Mutating a minibinder against an excinuclease ATPase subunit from Alteromonadales

Target sequence: MAVLIFMGVCAFPVSAKDDVRSYLVDDILKTEQAKQILGDEISFYFGTQKHPKIVKTLSFIKTNKKTNAFNKTDLKACQWVFLSAMKQLKQMAINKGGNAVVNIKSNYKNNLTSSNSEFRCGAGVFIAGVALTGDVVKLK

Starting binder, the first template: QIIAELERELRELLRAGPEGRRTFDEIMAVVDRQPDPRYRGMTRAERVRAVMRDEANAFDYDQ

The two are predicted to dock like this:
Amino acid sequence: MAVLIFMGVCAFPVSAKDDVRSYLVDDILKTEQAKQILGDEISFYFGTQKHPKIVKTLSFIKTNKKTNAFNKTDLKACQWVFLSAMKQLKQMAINKGGNAVVNIKSNYKNNLTSSNSEFRCGAGVFIAGVALTGDVVKLK
Amino acid sequence: QIIAELERELRELLRAGPEGRRTFDEIMAVVDRQPDPRYRGMTRAERVRAVMRDEANAFDYDQ
Repeated sequence: MAVLIFMGVCAFPVSAKDDVRSYLVDDILKTEQAKQILGDEISFYFGTQKHPKIVKTLSFIKTNKKTNAFNKTDLKACQWVFLSAMKQLKQMAINKGGNAVVNIKSNYKNNLTSSNSEFRCGAGVFIAGVALTGDVVKLK
Repeated sequence: QIIAELERELRELLRAGPEGRRTFDEIMAVVDRQPDPRYRGMTRAERVRAVMRDEANAFDYDQ
């Protein structure tokens, strides 16, 4: 009798290495590295996080970023690519004359999800990616 | 451009001695187990490139 069938059947969803997971924004944003990269010129508000009154709405923006996940944990690759996406949001907000990005949502593979505390990241064998949307505004 | 960087890193693993070879073999084991039917019948080299391309394309926001 072939033992092979038990092993093949029992185990194994062969996991596609492109797992989409949620990660806490504060686990990376509160680090000294993130503070140095992002500075404090632009304020960021995720989902429905409370923020000061909007004086002017300037632009809807989107970004996606991918990074080399080679030889890294999913957590480290996803935190790094999230920082990269946040840096892009910062640059776009500055370029449009805003002082904040509000209503930040994950837009992984064009599937919008809103969270006040988490971002979505897909980590493959070689590449991890984060997609974000937000509204560039002037806050009082 | 990220694919070229990844290919360079894979080549560097093969030049890094026993530790590099073990890391390379672990990565290849994951690649070999990718379940996508499109990979059926591909050589390992073809599968590596296909996985890299598919992963890079998954994050193309402006397509």

All structures and binding changes here come from a prediction model, not from measurement.

1. Problem: What does E55F do in the binder's third helix? Solution: Predicted binding is far weaker, and the mutant has no reliable pose. In the template, E55 hydrogen-bonds to the backbone of target V125, F126 and I127. A phenyl ring cannot make those bonds, which likely explains the loss.

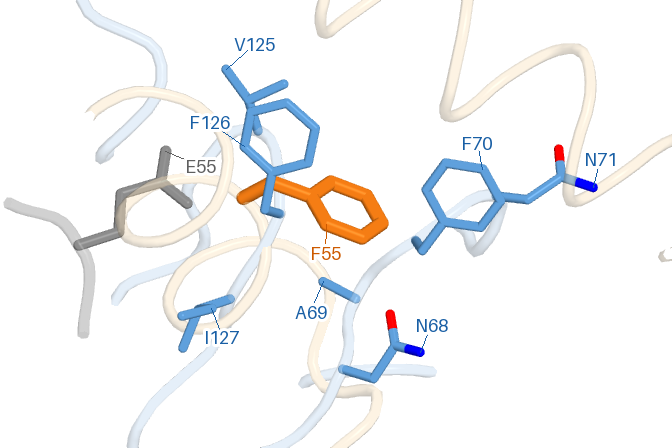
E55F overlaid on the template's pose near target F70, V125 and F126, with the old side chain gray, the new one orange and target residues blue. Here and below, any dashes link polar atoms that lie close in one sampled model; a bond that most other predictions lack is treated as absent in the text.

2. Problem: How does P35I/E55V/F59Y fare? Solution: It ranks much worse, with no dependable placement. Binder P35 had rested on target A16, and F59 on a patch including Y108 and I127. Losing E55's hydrogen bonds again is a plausible cause, though the three mutations cannot be separated.

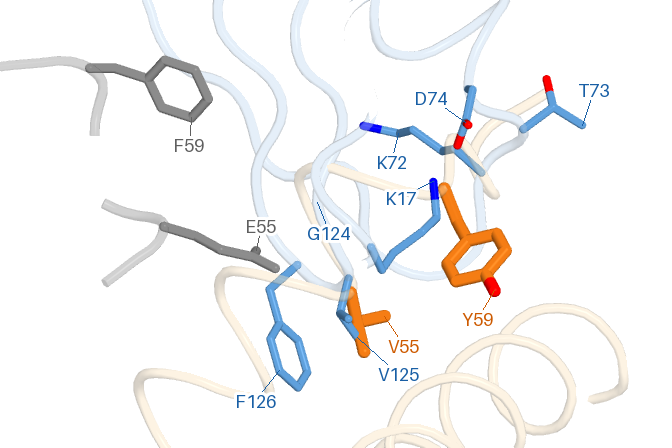
F59Y and E55V overlaid on the template's pose, with target G124, V125 and F126.

3. Problem: What happens with A58R in the third helix? Solution: Predicted affinity is higher. The alanine only grazed target K109, whereas the long, positive arginine forms a salt bridge with target D19. Binder F59 also shifts from target K66 and Y108 toward A123 and G124. This mutant becomes the template.

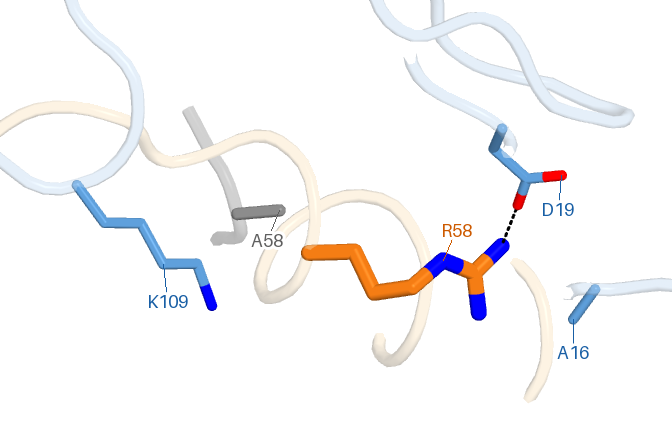
A58R with target A16, D19 and K109.

4. Problem: What is the effect of L6I/V30P/Y61F? Solution: The trio is predicted to improve binding, and all three carry forward. Binder I6 keeps target N68, F70 and F126 but loses I127, while P30 makes no lasting contact. Binder F61 gives up tyrosine's hydrogen bonds to target G122 and G129, yet stays against Y108, V130 and A131. Binder F24 newly meets target F70. No single mutation can claim the gain.

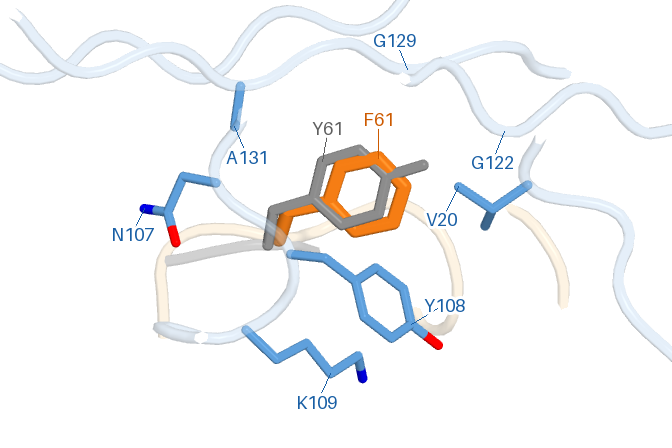
Y61F with target Y108, K109, G129 and A131.

5. Problem: How does E9Q/R40A compare? Solution: It ranks worse. In the first helix, Q9 keeps the glutamate's hydrogen bond to target N68 and its packing on F70. Binder loop position 40 has no stable contact either way. Binder F24 slips off target F70, but the mutated residues' own contacts do not explain the drop.

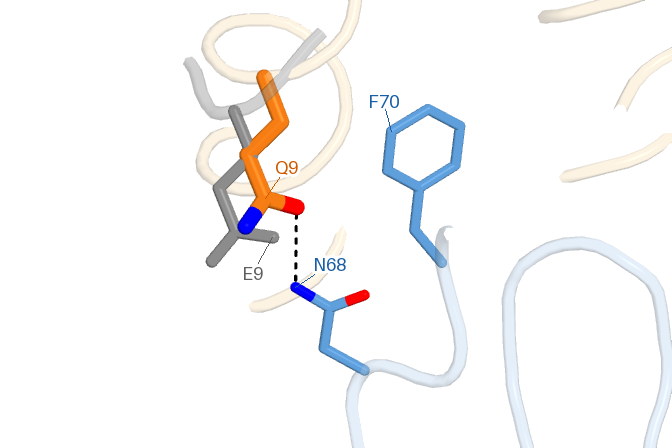
E9Q with target N68 and F70.

6. Problem: What comes of L13S/F24M, in the first and second helices? Solution: Predicted affinity is much lower. Both original side chains lay against target F70, neither replacement holds on, and binder I6 loses that ring too. F70 seems to need a close hydrophobic cover, to which a small, polar serine adds little.

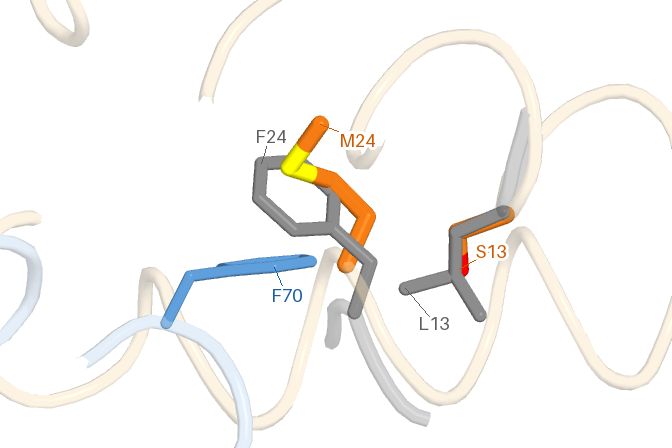
L13S and F24M with target F70.

7. Problem: Does I27V/R58E change predicted binding? Solution: The pair is predicted to be deleterious. Binder V27 still touches target F70 and N71. Binder E58 trades the salt bridge with target D19 for one with K109, but sits near the like-charged D18. Repulsion may contribute, as may the smaller side chain at 27.

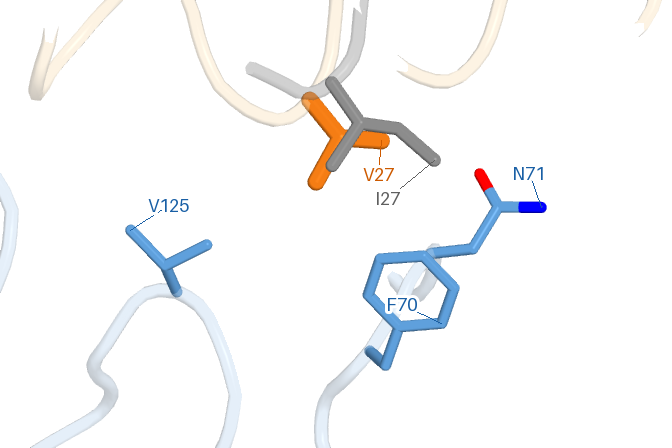
I27V with target F70, N71 and V125.

8. Problem: What does E55F do on the present template? Solution: It again ranks far worse, without a credible pose. The glutamate was still bonded to the backbone of target V125 to I127, and the mutations adopted since apparently cannot compensate for its removal.

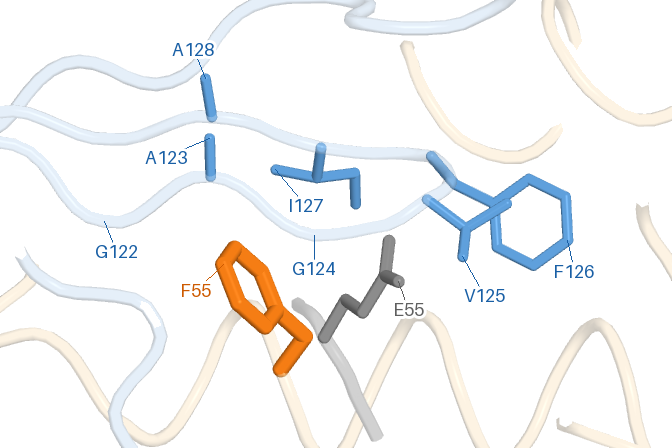
E55F with target residues G122 through A128.

9. Problem: How does the third helix respond to V51E? Solution: The mutation is predicted to be neutral. Glutamate leans on target F126 as valine did, perhaps using its methylene groups while the charge stays in solvent. The template keeps V51.

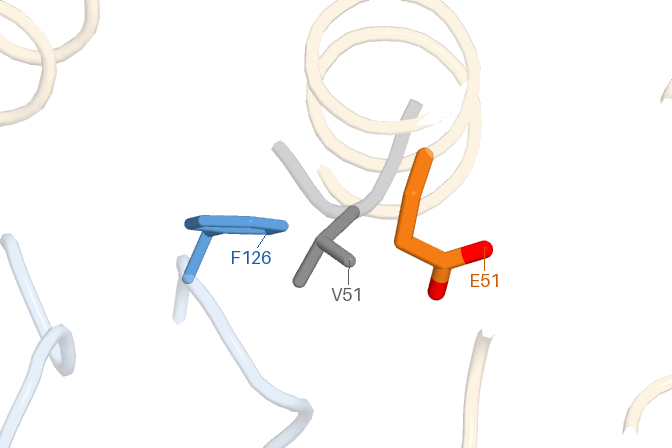
V51E with target F126.

10. Problem: What about E5P/D62K? Solution: Predicted binding is much weaker. Binder E5 had touched target N68, a contact proline loses, and proline may also distort the first helix. In the binder's tail, lysine only brushes target N64, where aspartate had packed, and brings positive charge toward the target's own K62. Either mutation could be responsible.

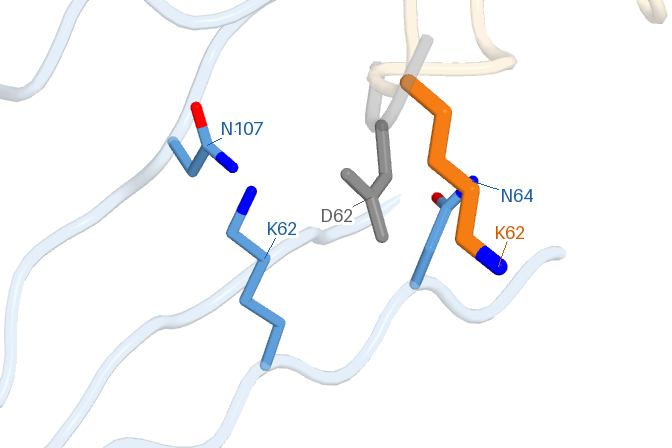
Binder D62K with target K62, N64 and N107.

11. Problem: Where does I2M/F24Y/E55I rank? Solution: It falls far below the template and finds no trustworthy pose. Binder I2 had lain against target K66, T67 and I127, and F24 against F70. The likeliest cause is E55I, since isoleucine, like phenylalanine and valine, has no side-chain hydrogen-bond acceptor for the target's backbone.

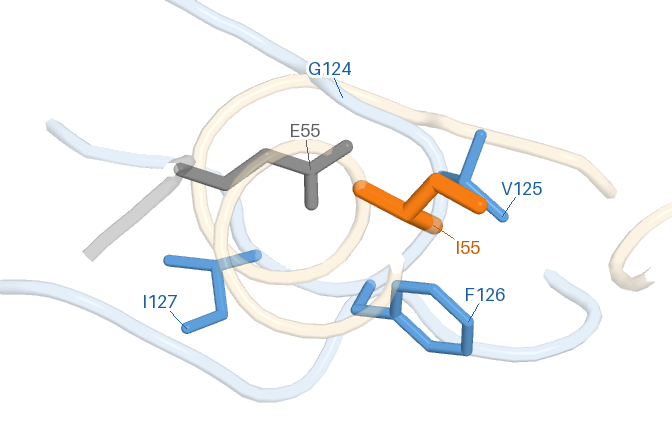
E55I overlaid on the template's pose, with target G124 through I127.

12. Problem: What does T23I/F61Y do? Solution: Predicted affinity is about the same, so the template stands. Binder position 23 just skims target N71 either way. Binder Y61 regains hydrogen bonds to target G122 and G129 but loses the backbone pairing with K109. Either aromatic ring appears to suit this surface.

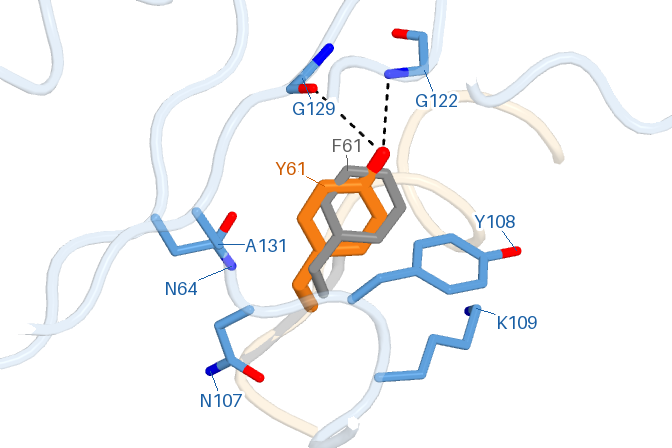
F61Y with target Y108, K109, G122 and G129.

13. Problem: How does E9D/V51A fare? Solution: It ranks better and becomes the template. Binder D9 retains the hydrogen bond to target N68 and contact with F70, and A51 still meets F126. Binder P30 and V31 now reach target V125. Shorter side chains may let the helices settle closer, but neither mutation is tested alone.

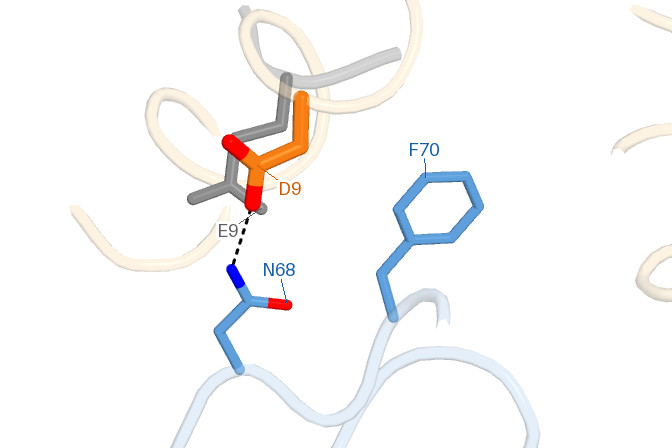
E9D with target N68 and F70.

14. Problem: What follows from D36L, in the loop after the second helix? Solution: It is predicted to impair binding. Neither residue makes a persistent contact with the target, so the interface offers no explanation. The aspartate may help shape the binder's loop.

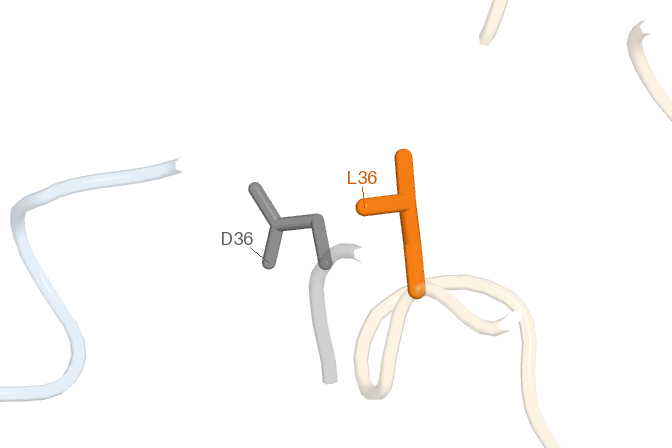
D36L, with no target residue close enough to be drawn.

15. Problem: What is the result of I2M/Q34L? Solution: Predicted affinity is lower. Binder M2 keeps target K66, T67 and N68 and adds I127. Binder L34 grazes target P13 and S15, where glutamine had no regular partner. The salt bridge from binder D62 to target K62 disappears, though its link to either mutation is unclear.

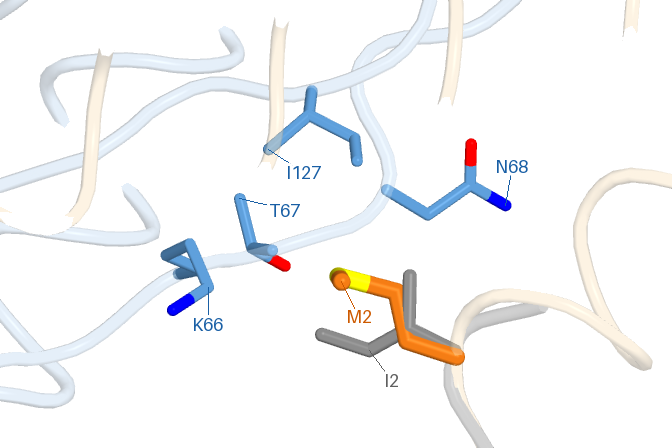
I2M with target K66, T67, N68 and I127.

16. Problem: How does M52I behave in the third helix? Solution: Predicted binding is weaker, although isoleucine keeps target F126 and adds I127. Elsewhere, binder F24 leaves target F70 and binder D62 loses its salt bridge. The stiffer, branched side chain may shift how the helices sit.

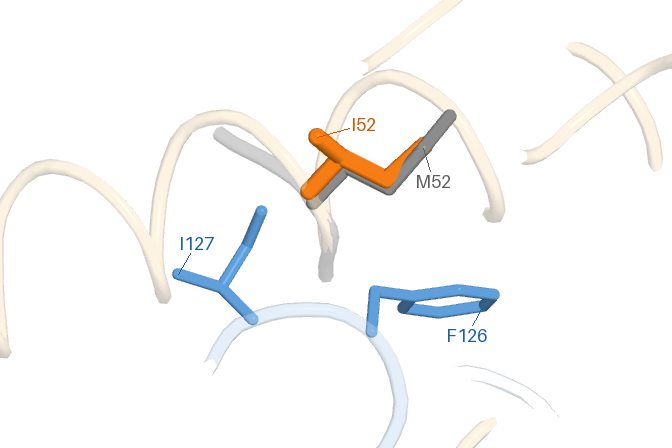
M52I with target F126 and I127.

17. Problem: What does I2M do alone? Solution: It is predicted to be neutral and is not kept. Methionine again reaches target I127, with no evident benefit. This points to Q34L as the liability in mutant 15.

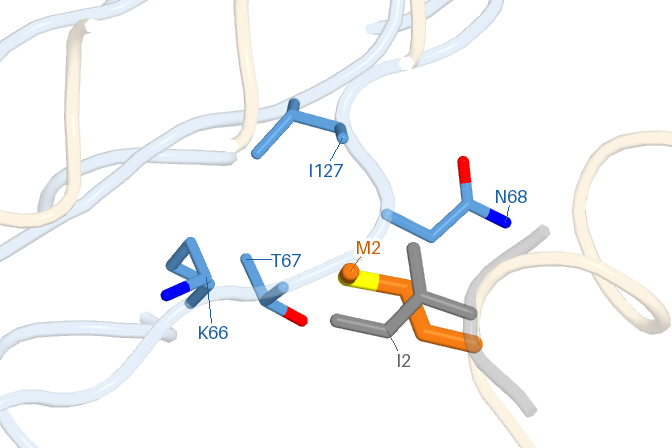
I2M beside target K66, T67, N68 and I127.

18. Problem: How does F24Y/Q34L/M52I compare? Solution: The combination ranks worse. Binder Y24 lacks phenylalanine's contact with target F70, L34 has no consistent partner, and I52 again touches target F126 and I127. M52I alone also ranks worse and dislodges position 24, so the tyrosine's own effect is uncertain.

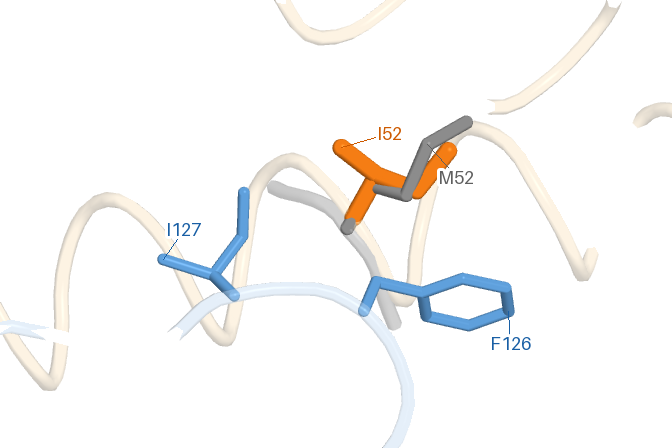
M52I beside target F126 and I127.

19. Problem: And I2M/M52I? Solution: The pair is predicted to be deleterious. Both new side chains reach target I127, while binder F24 again loses target F70. Since I2M alone makes little difference, M52I probably accounts for the decline.

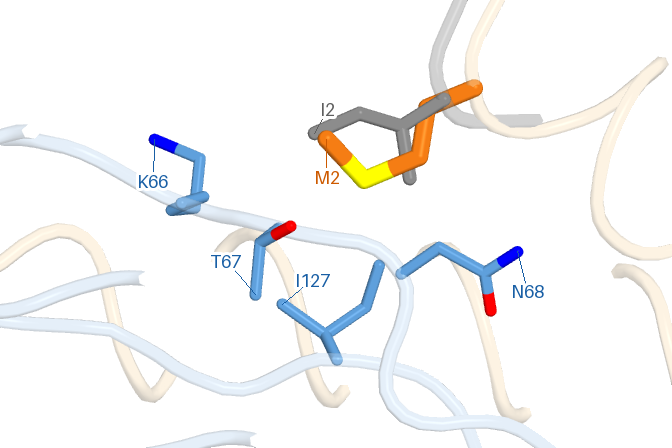
I2M near target K66, T67, N68 and I127.

The best design is mutant 13, which carries L6I/E9D/V30P/V51A/A58R/Y61F. It ranks far better than the start, and its interface is modelled with confidence.

Final binder: QIIAEIERDLRELLRAGPEGRRTFDEIMAPVDRQPDPRYRGMTRAERVRAAMRDEANRFDFDQ

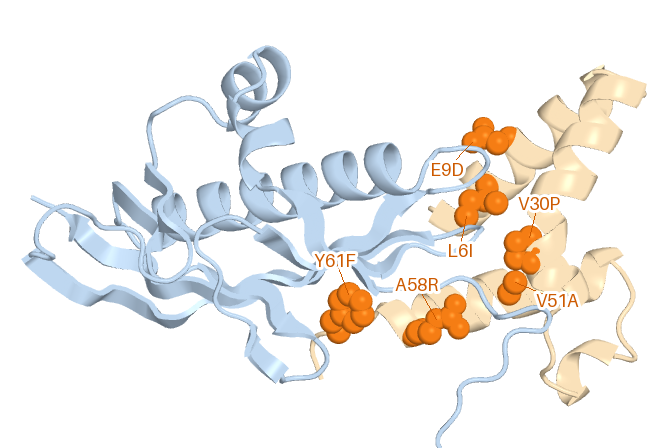
The whole final complex, with the target pale blue, the binder pale orange and side chains that differ from the start as orange spheres.

The predictions favor, above all, glutamate at binder position 55, hydrogen-bonded to the backbone of target V125, F126 and I127. Every mutant with a hydrophobic residue there loses its pose. They also favor hydrophobic cover for two target rings: binder I6, L10, L13, F24 and I27 around F70, and binder I6, M28, V48, A51 and M52 around F126. Position 52 prefers methionine to isoleucine, while 51 and 2 are more forgiving.

Further along, the favored binder has arginine at 58 facing target D19, F59 on the stretch from target G122 to A128, and an aromatic ring at 61 against target Y108 and V130. It places aspartates at 9 and 62, paired with target N68 and K62 respectively. The predictions argue against thinning the cover on F70 and against leucine at binder loop position 36, and probably 34. With less certainty, they also disfavor charge reversals at 58 and 62 and proline at 5.